The target is an NAD(P)-dependent oxidoreductase from Pseudomonadota.

Target sequence: MRAADAFVRSGEFQGWQPQFYGTGLDNATVGILGMGAIGLAMAERLQGWGATLQYHEAKALDTQTEQRLGLRQVACSELFASSDFILLALPLNADTQHLVNAELLALVRPGALLVNPCRGSVVDEAAVLAALERGQLGGYAADVFEMEDWARADRPRLIDPALLAHPNTLFTPHIGSAVRAVRLEIERCAAQNIIQVLAGARPINAANRLPKAEPAAC

Starting binder: ESAFERAERRVKRIIREAAEAGTADAVVQAVRSQVDLLVRSVEETDDEFLQDQIFDYNYYVFEQLYELLMEGEGTYREILERLLRRLQ

Predicted complex (target, then binder):
């Protein structure tokens, strides 16, 4: 959620490098997988780009919202088979872990672009690499990785170097000097709250000092 | 071994040693040591992906420890052993 939400809000989605998007979204079909708050924000930001929008969600949006945003609900397999760009906007849970797998990726249009700003383990990264290497998937963009799903015991322990090095990937880490100092201060506040609990005192500013690092939902 | 793998291994060592001691003071010292380790671990690499991952992991560890302490079940050793199981 941190990465997906920050990605949409920062404009990184719209400013993604031209070589990844090629000639842009005009006349492209864009499939949004997941239509919670993040998926809706993506659909709103895509207005005016000349793209045909489709989506998959277990419960379809109401007709008025679909008409307002130019969205059409399709099955997940159809979304993968007919989209030029596939945008992931899913939370991670037992039903979505490795939802984007070798079987689903085998359906993509040659040259399709996959974008993952939500959670690393929604995709099978080995399957994504294989689809890139055989030339079926045209590109993969992400700022989340399976190794970062700390609650998942069988997660990969590193990002596959072949995936990082692949010419058709675009990966962005979320760190710089000012961000680093803020992150360290957040960690110090979390440590203080733990120490206060151990001393029997109430945590100082617990609600304001333990913000979600990136979030319960994608 | 990557800088992240080294940081992870060192964090787990701090937690295991505190669990063996099993006292509130040992947990306080472990948390303080972990903050010092975080600073060093981030400084040991210029790779922004690894730095991001070290911060995210360390925050997750503190979040899980806080949750376990707020639940308040069992001894400090038992609490830290549960934490280690969450840090697979």
């Amino acid at each position: 959620m941190r990465a997906a939400d920050a990605f949409v809000r920062s404009g990184e989605f719209q400013g993604w490098q031209p070589q990844f998007y090629g000639t842009g979204l005009d006349n492209a079909t864009v499939g949004i997988l997941g239509m919670g708050a993040i998926g809706l924000a993506m659909a709103e930001r895509l207005q005016g780009w000349g793209a045909t929008l489709q989506y998959h969600e277990a419960k379809a949006l109401d007709t008025q919202t679909e008409q307002r945003l130019g969205l059409r609900q399709v099955a997940c397999s159809e979304l993968f088979a007919s989209s030029d760009f596939i945008l992931l906007a899913l939370p991670l849970n037992a039903d979505t872990q490795h939802l984007v797998n070798a079987e689903l990726l085998a359906l993509v249009r040659p040259g399709a672009l996959l974008v993952n700003p939500c959670r690393g383990s929604v995709v099978d990264e080995a399957a994504v690499l294989a689809a890139l290497e055989r030339g079926q998937l045209g590109g993969y963009a992400a700022d989340v990785f399976e190794m970062e799903d700390w609650a998942r015991a069988d997660r990969p322990r590193l990002i596959d170097p072949a995936l990082l090095a692949h010419p058709n990937t675009l990966f962005t880490p979320h760190i710089g000097s000012a961000v680093r100092a803020v992150r360290l201060e957040i960690e110090r506040c979390a440590a203080q709250n733990i120490i206060q609990v151990l001393a029997g005192a109430r945590p100082i500013n617990a609600a304001n000092r333990l913000p979600k690092a990136e979030p319960a939902a994608c | 071994e990557s800088a992240f793998e080294r940081a992870e291994r060192r964090v787990k060592r701090i937690i295991r040693e505190a669990a063996e001691a099993g006292t509130a003071d040992a947990v306080v010292q472990a948390v303080r040591s972990q903050v010092d380790l975080l600073v060093r671990s981030v400084e040991e690499t210029d790779d922004e992906f690894l730095q991001d991952q070290i911060f995210d992991y360390n925050y997750y560890v503190f979040e899980q420890l806080y949750e376990l302490l707020m639940e308040g079940e069992g001894t400090y050793r038992e609490i830290l052993e549960r934490l280690l199981r969450r840090l697979q």

All structures and binding effects described here are predictions, and none has been measured.

What does E5D/L38M/F49V do to the starting binder, our first incumbent? Binder E5 grazes target R157 and L158, L38 rests on target L184 and E187, and F49 nestles among target F145, F171, T172 and P173.

Result: Computed binding drops sharply, and the variant cannot be placed reliably on the target. Valine may be too small to replace the phenyl ring, but any of the mutations could contribute.

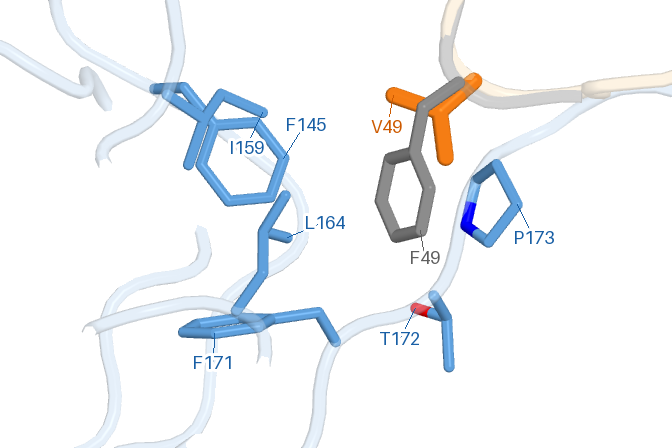
F49V overlaid on the earlier pose near target F145, F171, T172 and P173, with the old side chain gray, the new orange and the target blue. These views use one predicted model apiece and draw its polar contacts as dashes; some don't hold up in repeat predictions, and the text doesn't count them.

How does E8G/Y60W/M70Y fare? Binder E8 forms a salt bridge with target R155, while Y60 touches target W150 and M70 touches target V197.

Result: It is a far poorer predicted binder, with no dependable pose. Glycine removes the salt-bridging group and may destabilize the first helix, though the bulkier rings could also be responsible.

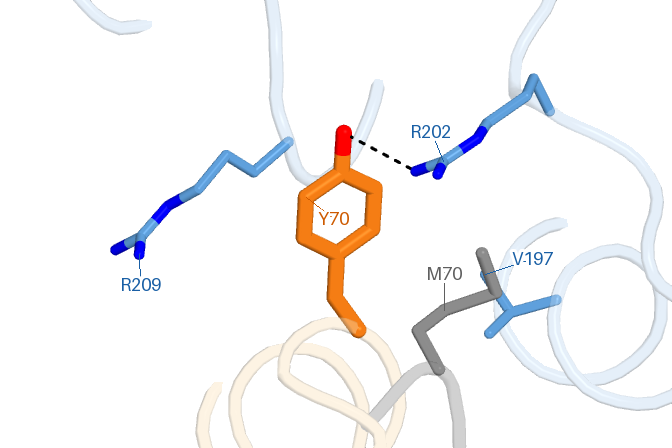
M70Y with target V197, R202 and R209.

What about Y66S? This tyrosine in the binder's third helix lies across target N193, I194, V197, P203 and L210.

Result: Predicted affinity decreases. Serine only brushes target I194, suggesting that this largely nonpolar surface needs a big side chain to cover it.

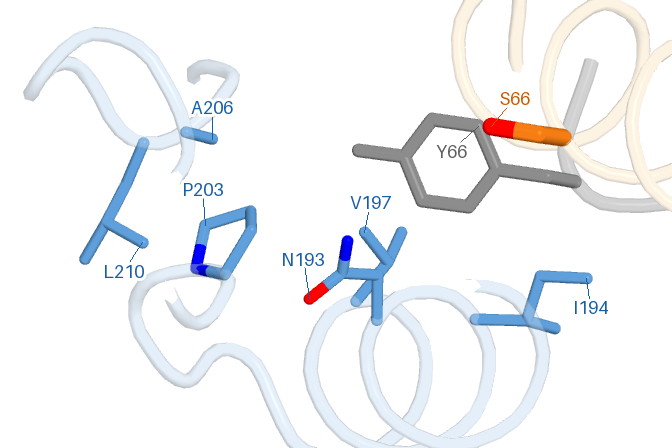
Y66S with target N193, I194, V197, P203 and L210.

What follows from A24V/E48P/Q88N? Binder A24 skims target L198, E48 contacts target P173 and I175, and the terminal Q88 makes backbone hydrogen bonds to target R155 and R157.

Result: Computed binding is essentially unchanged, so the incumbent stays. V24 settles against target L198, P48 keeps only P173, and N88 keeps only the bond to R155. These positions may be tolerant, or gains and losses may cancel.

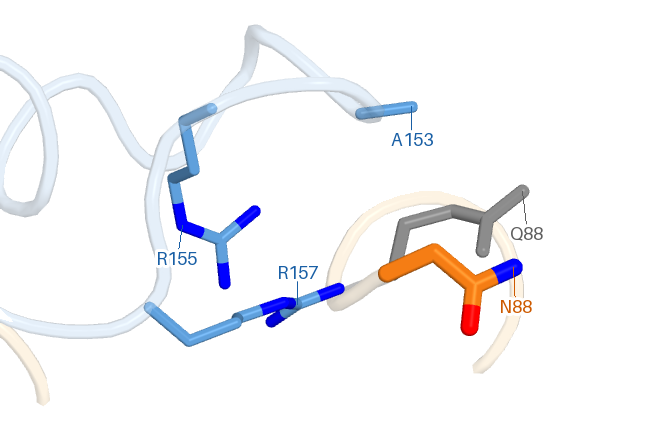
Q88N with target A153, R155 and R157.

And E8D/E48N/L87I? Binder E8 pairs with target R155, E48 sits against target P173 and I175, and L87 lightly touches R155.

Result: The variant is predicted to impair binding. N48 keeps its neighbors, but D8 and I87 make no lasting target contact. Aspartate retains the charge yet is probably too short to reach the arginine, although that mutation is not isolated.

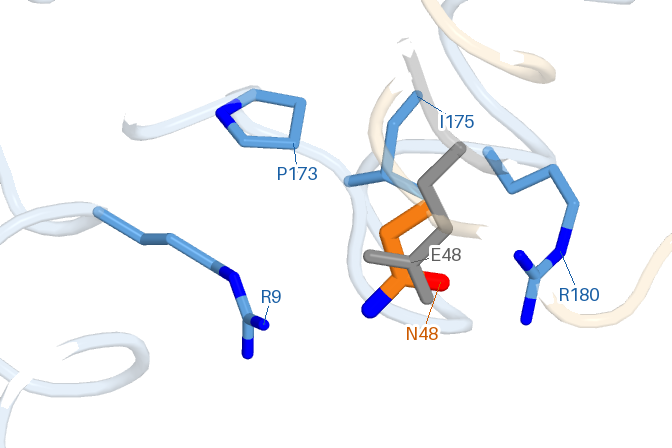
E48N with target P173, I175 and R180.

What happens with R32M/D52Y/D56K? Binder R32 grazes target I195. D52 and D56, on the third helix, both form salt bridges with target R183 and lie near the like-charged target E148; D56 also touches target W150.

Result: Predicted affinity increases, and this variant becomes the incumbent. Y52 hydrogen-bonds to target D143 and R183 and lies against P173, I175 and R183. K56 forms a salt bridge with target E148 and a hydrogen bond to the D143 backbone, while M32 remains peripheral. Turning repulsion into attraction and adding a ring's surface plausibly outweigh the lost bridges.

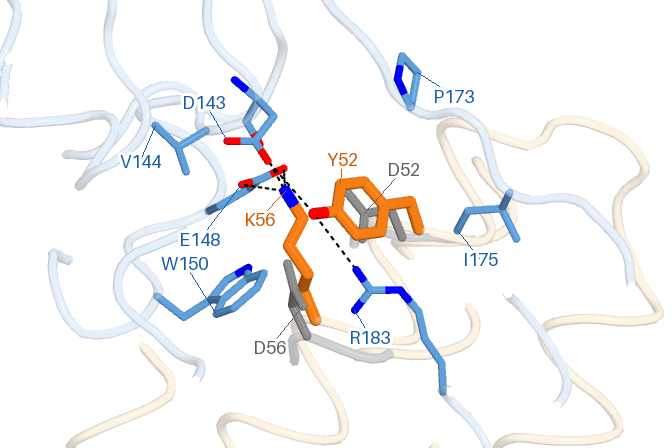
D52Y/D56K with target D143, E148, P173, I175 and R183.

How does the incumbent respond to F49D? Here the binder's phenylalanine contacts target F145 and I159.

Result: Computed binding goes down. D49 hardly reaches target T172. A short, charged side chain likely makes a poor partner for this hydrophobic patch.

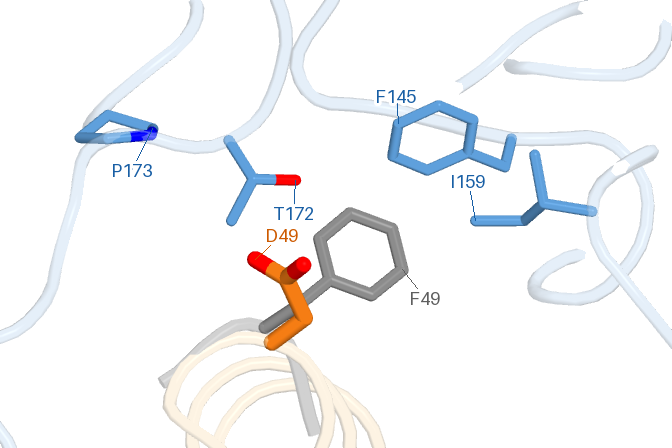
F49D with target F145, I159, T172 and P173.

What does Y52D/K56D do, restoring both aspartates while keeping M32? Binder Y52 engages target D143, P173, I175 and R183, and K56 engages target D143 and E148.

Result: This is a poorer predicted binder. Both aspartates regain their bridges to target R183, but again crowd E148. The earlier gain therefore seems to rest on Y52 and K56, though their separate shares are unknown.

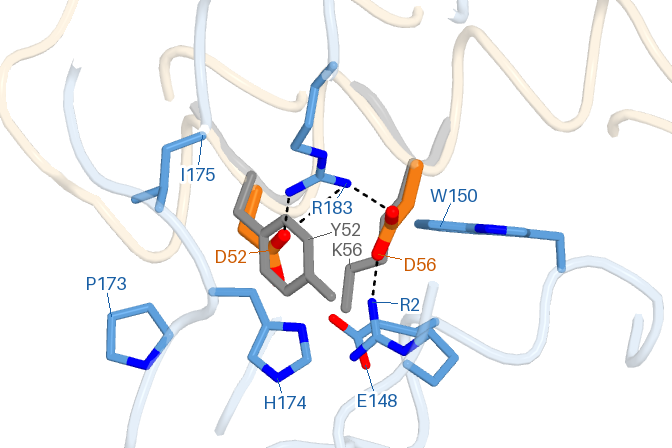
Y52D/K56D with target E148, W150 and R183.

What of E8R/Y52D/K56D? It makes the same replacements beside target D143, E148 and R183, and also changes binder E8, the partner of target R155.

Result: Predicted affinity decreases steeply, and no reliable pose emerges. The loss exceeds that of Y52D/K56D, pointing to an added cost from E8R, probably because it sets one positive charge against another.

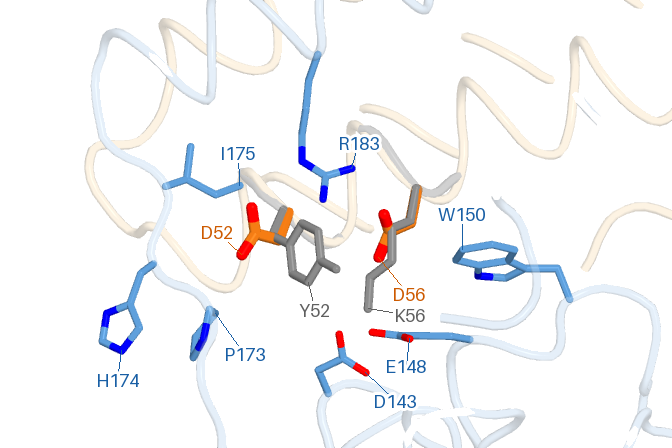
Y52D/K56D overlaid on the earlier pose near target D143, E148 and R183.

Where does F4G/V31W lead? Binder F4, on the first helix, touches target M147 and W150; V31, on the second, meets target A191, I194 and I195.

Result: The pair is predicted to impair binding. G4 has no persistent target contact, and W31 keeps A191 and I194 but loses I195. Lost hydrophobic contact at position 4, excess bulk at 31, or both could explain it.

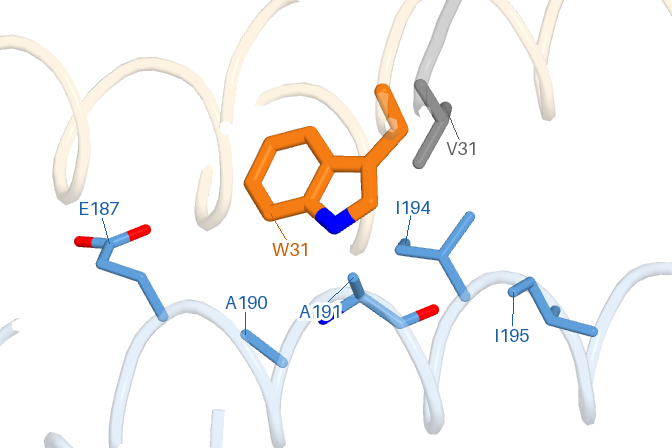
V31W with target A191, I194 and I195.

What is the effect of Y57F? This binder tyrosine leans on target W150.

Result: Predicted affinity stays about level, and the incumbent keeps Y57. Phenylalanine makes the same contact, so the hydroxyl appears dispensable.

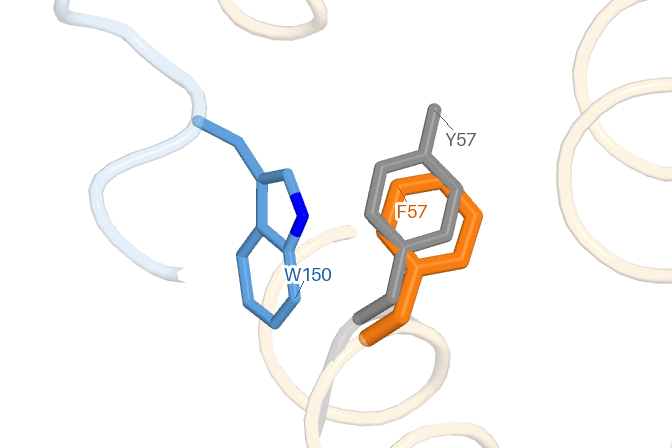
Y57F with target W150.

How about R86W? Binder R86, in the fourth helix, shares a backbone-to-backbone hydrogen bond with target A151.

Result: Computed binding goes down. W86 rests against A151 without that bond, and binder Q88 loses its backbone bond to target W150. The bulky ring may shift the binder's tail out of alignment.

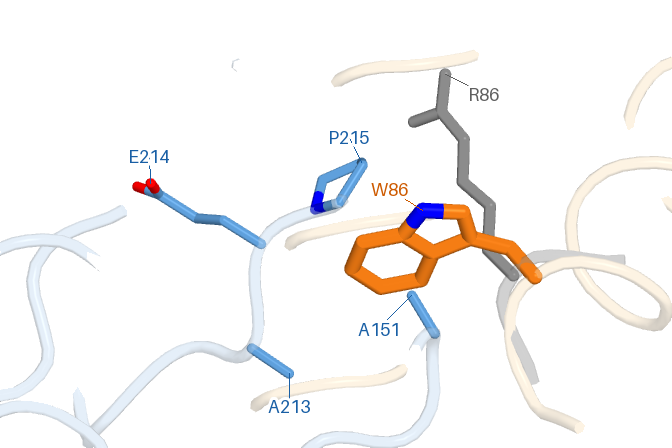
R86W with target A151, A213, E214 and P215.

What does Q53M bring? This glutamine on the binder's third helix touches target M147.

Result: The mutation is predicted to improve binding and is carried forward. M53 contacts both target M147 and E148, and binder Y52 gains a hydrogen bond to the target D143 backbone. A flexible, nonpolar side chain probably suits the neighboring methionine better than an amide does.

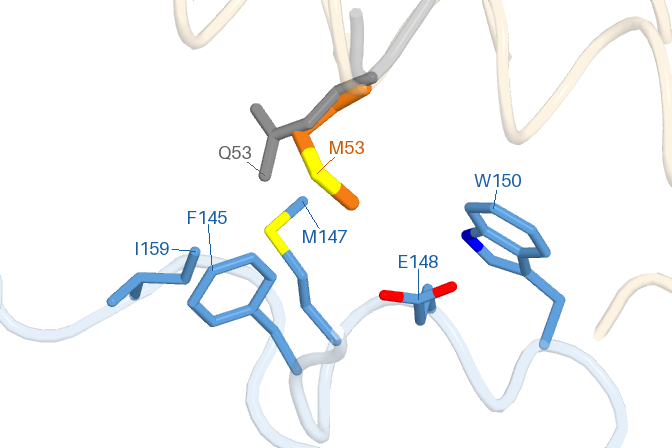
Q53M with target F145, M147 and E148.

How does F4I/E71K compare? Binder F4 contacts target M147 and W150, while E71 only skirts target R209.

Result: It is a better predicted binder and becomes the incumbent. I4 keeps only M147, and K71 has no stable target contact. Elsewhere, binder E8 gains a hydrogen bond to target W150, and F49 reaches M147. The smaller isoleucine may let its neighbors settle closer, but neither mutation is tested alone.

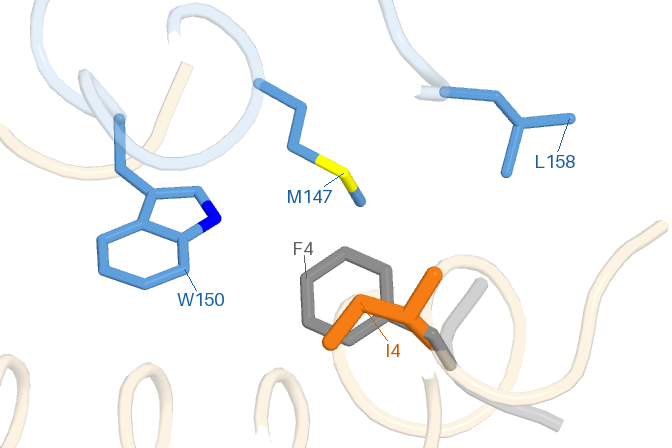
F4I with target M147, W150 and L158.

What comes of Y59K/M70I/Q88H? Binder Y59 lies on target I186, E187 and A190, with a backbone hydrogen bond to E187, and M70 touches target V197 and P203. Q88 runs along target A151, R152 and A153, with backbone bonds to W150 and R157.

Result: Computed binding goes up, and all three mutations are kept. K59 retains only the bond to target E187, and I70 only V197. H88 keeps the glutamine's contacts, adding packing against target W150 and a backbone bond to R155. That fuller engagement may drive the gain, though the credit cannot be divided.

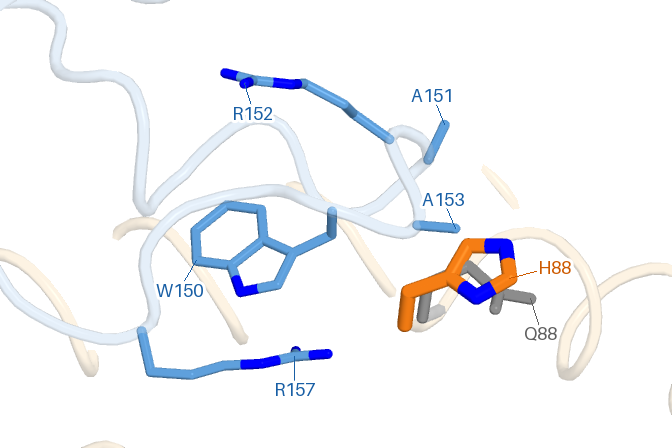
Q88H with target W150, A151, R152, A153 and R157.

This incumbent is the best design overall and a far better predicted binder than the start. It carries F4I/R32M/D52Y/Q53M/D56K/Y59K/M70I/E71K/Q88H.

Final binder: ESAIERAERRVKRIIREAAEAGTADAVVQAVMSQVDLLVRSVEETDDEFLQYMIFKYNKYVFEQLYELLIKGEGTYREILERLLRRLH

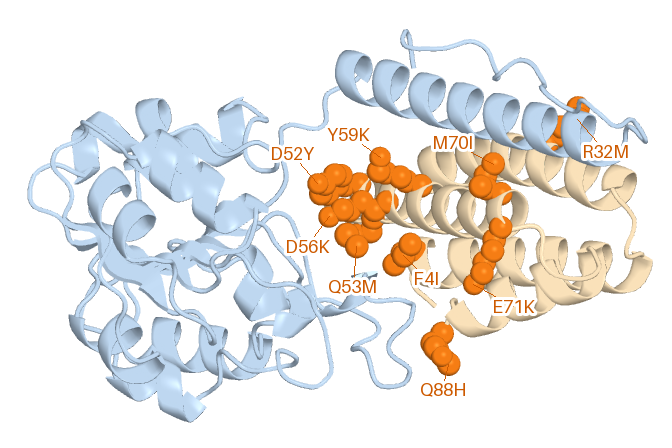
The whole final complex, with the target pale blue, the binder pale orange and side chains that differ from the start as orange spheres.

So what does this target want? The predictions favor a binder whose third helix covers two largely nonpolar regions. Around target F145, M147 and I159, they favor large hydrophobic side chains such as binder F49 and M53. At target I194 and V197, they favor the broad ring of binder Y66. Binder V28, V31, L38, F55 and F62 also line that target helix, though none is tested individually.

Beside target D143, E148 and R183, the predictions favor binder Y52 with K56, a ring and a positive charge. Target R155 appears to want a long acidic partner, binder E8. Along target W150 to R157, the favored designs keep backbone hydrogen bonds from the binder's tail, which ends in H88. Either tyrosine or phenylalanine serves at binder position 57.

The predictions disfavor paired aspartates at binder positions 52 and 56, aspartate at 49, serine at 66 and tryptophan at 86. Shortening or reversing the charge of binder E8, glycine at 4 and tryptophan at 31 also look unfavorable, though each appears only alongside other mutations.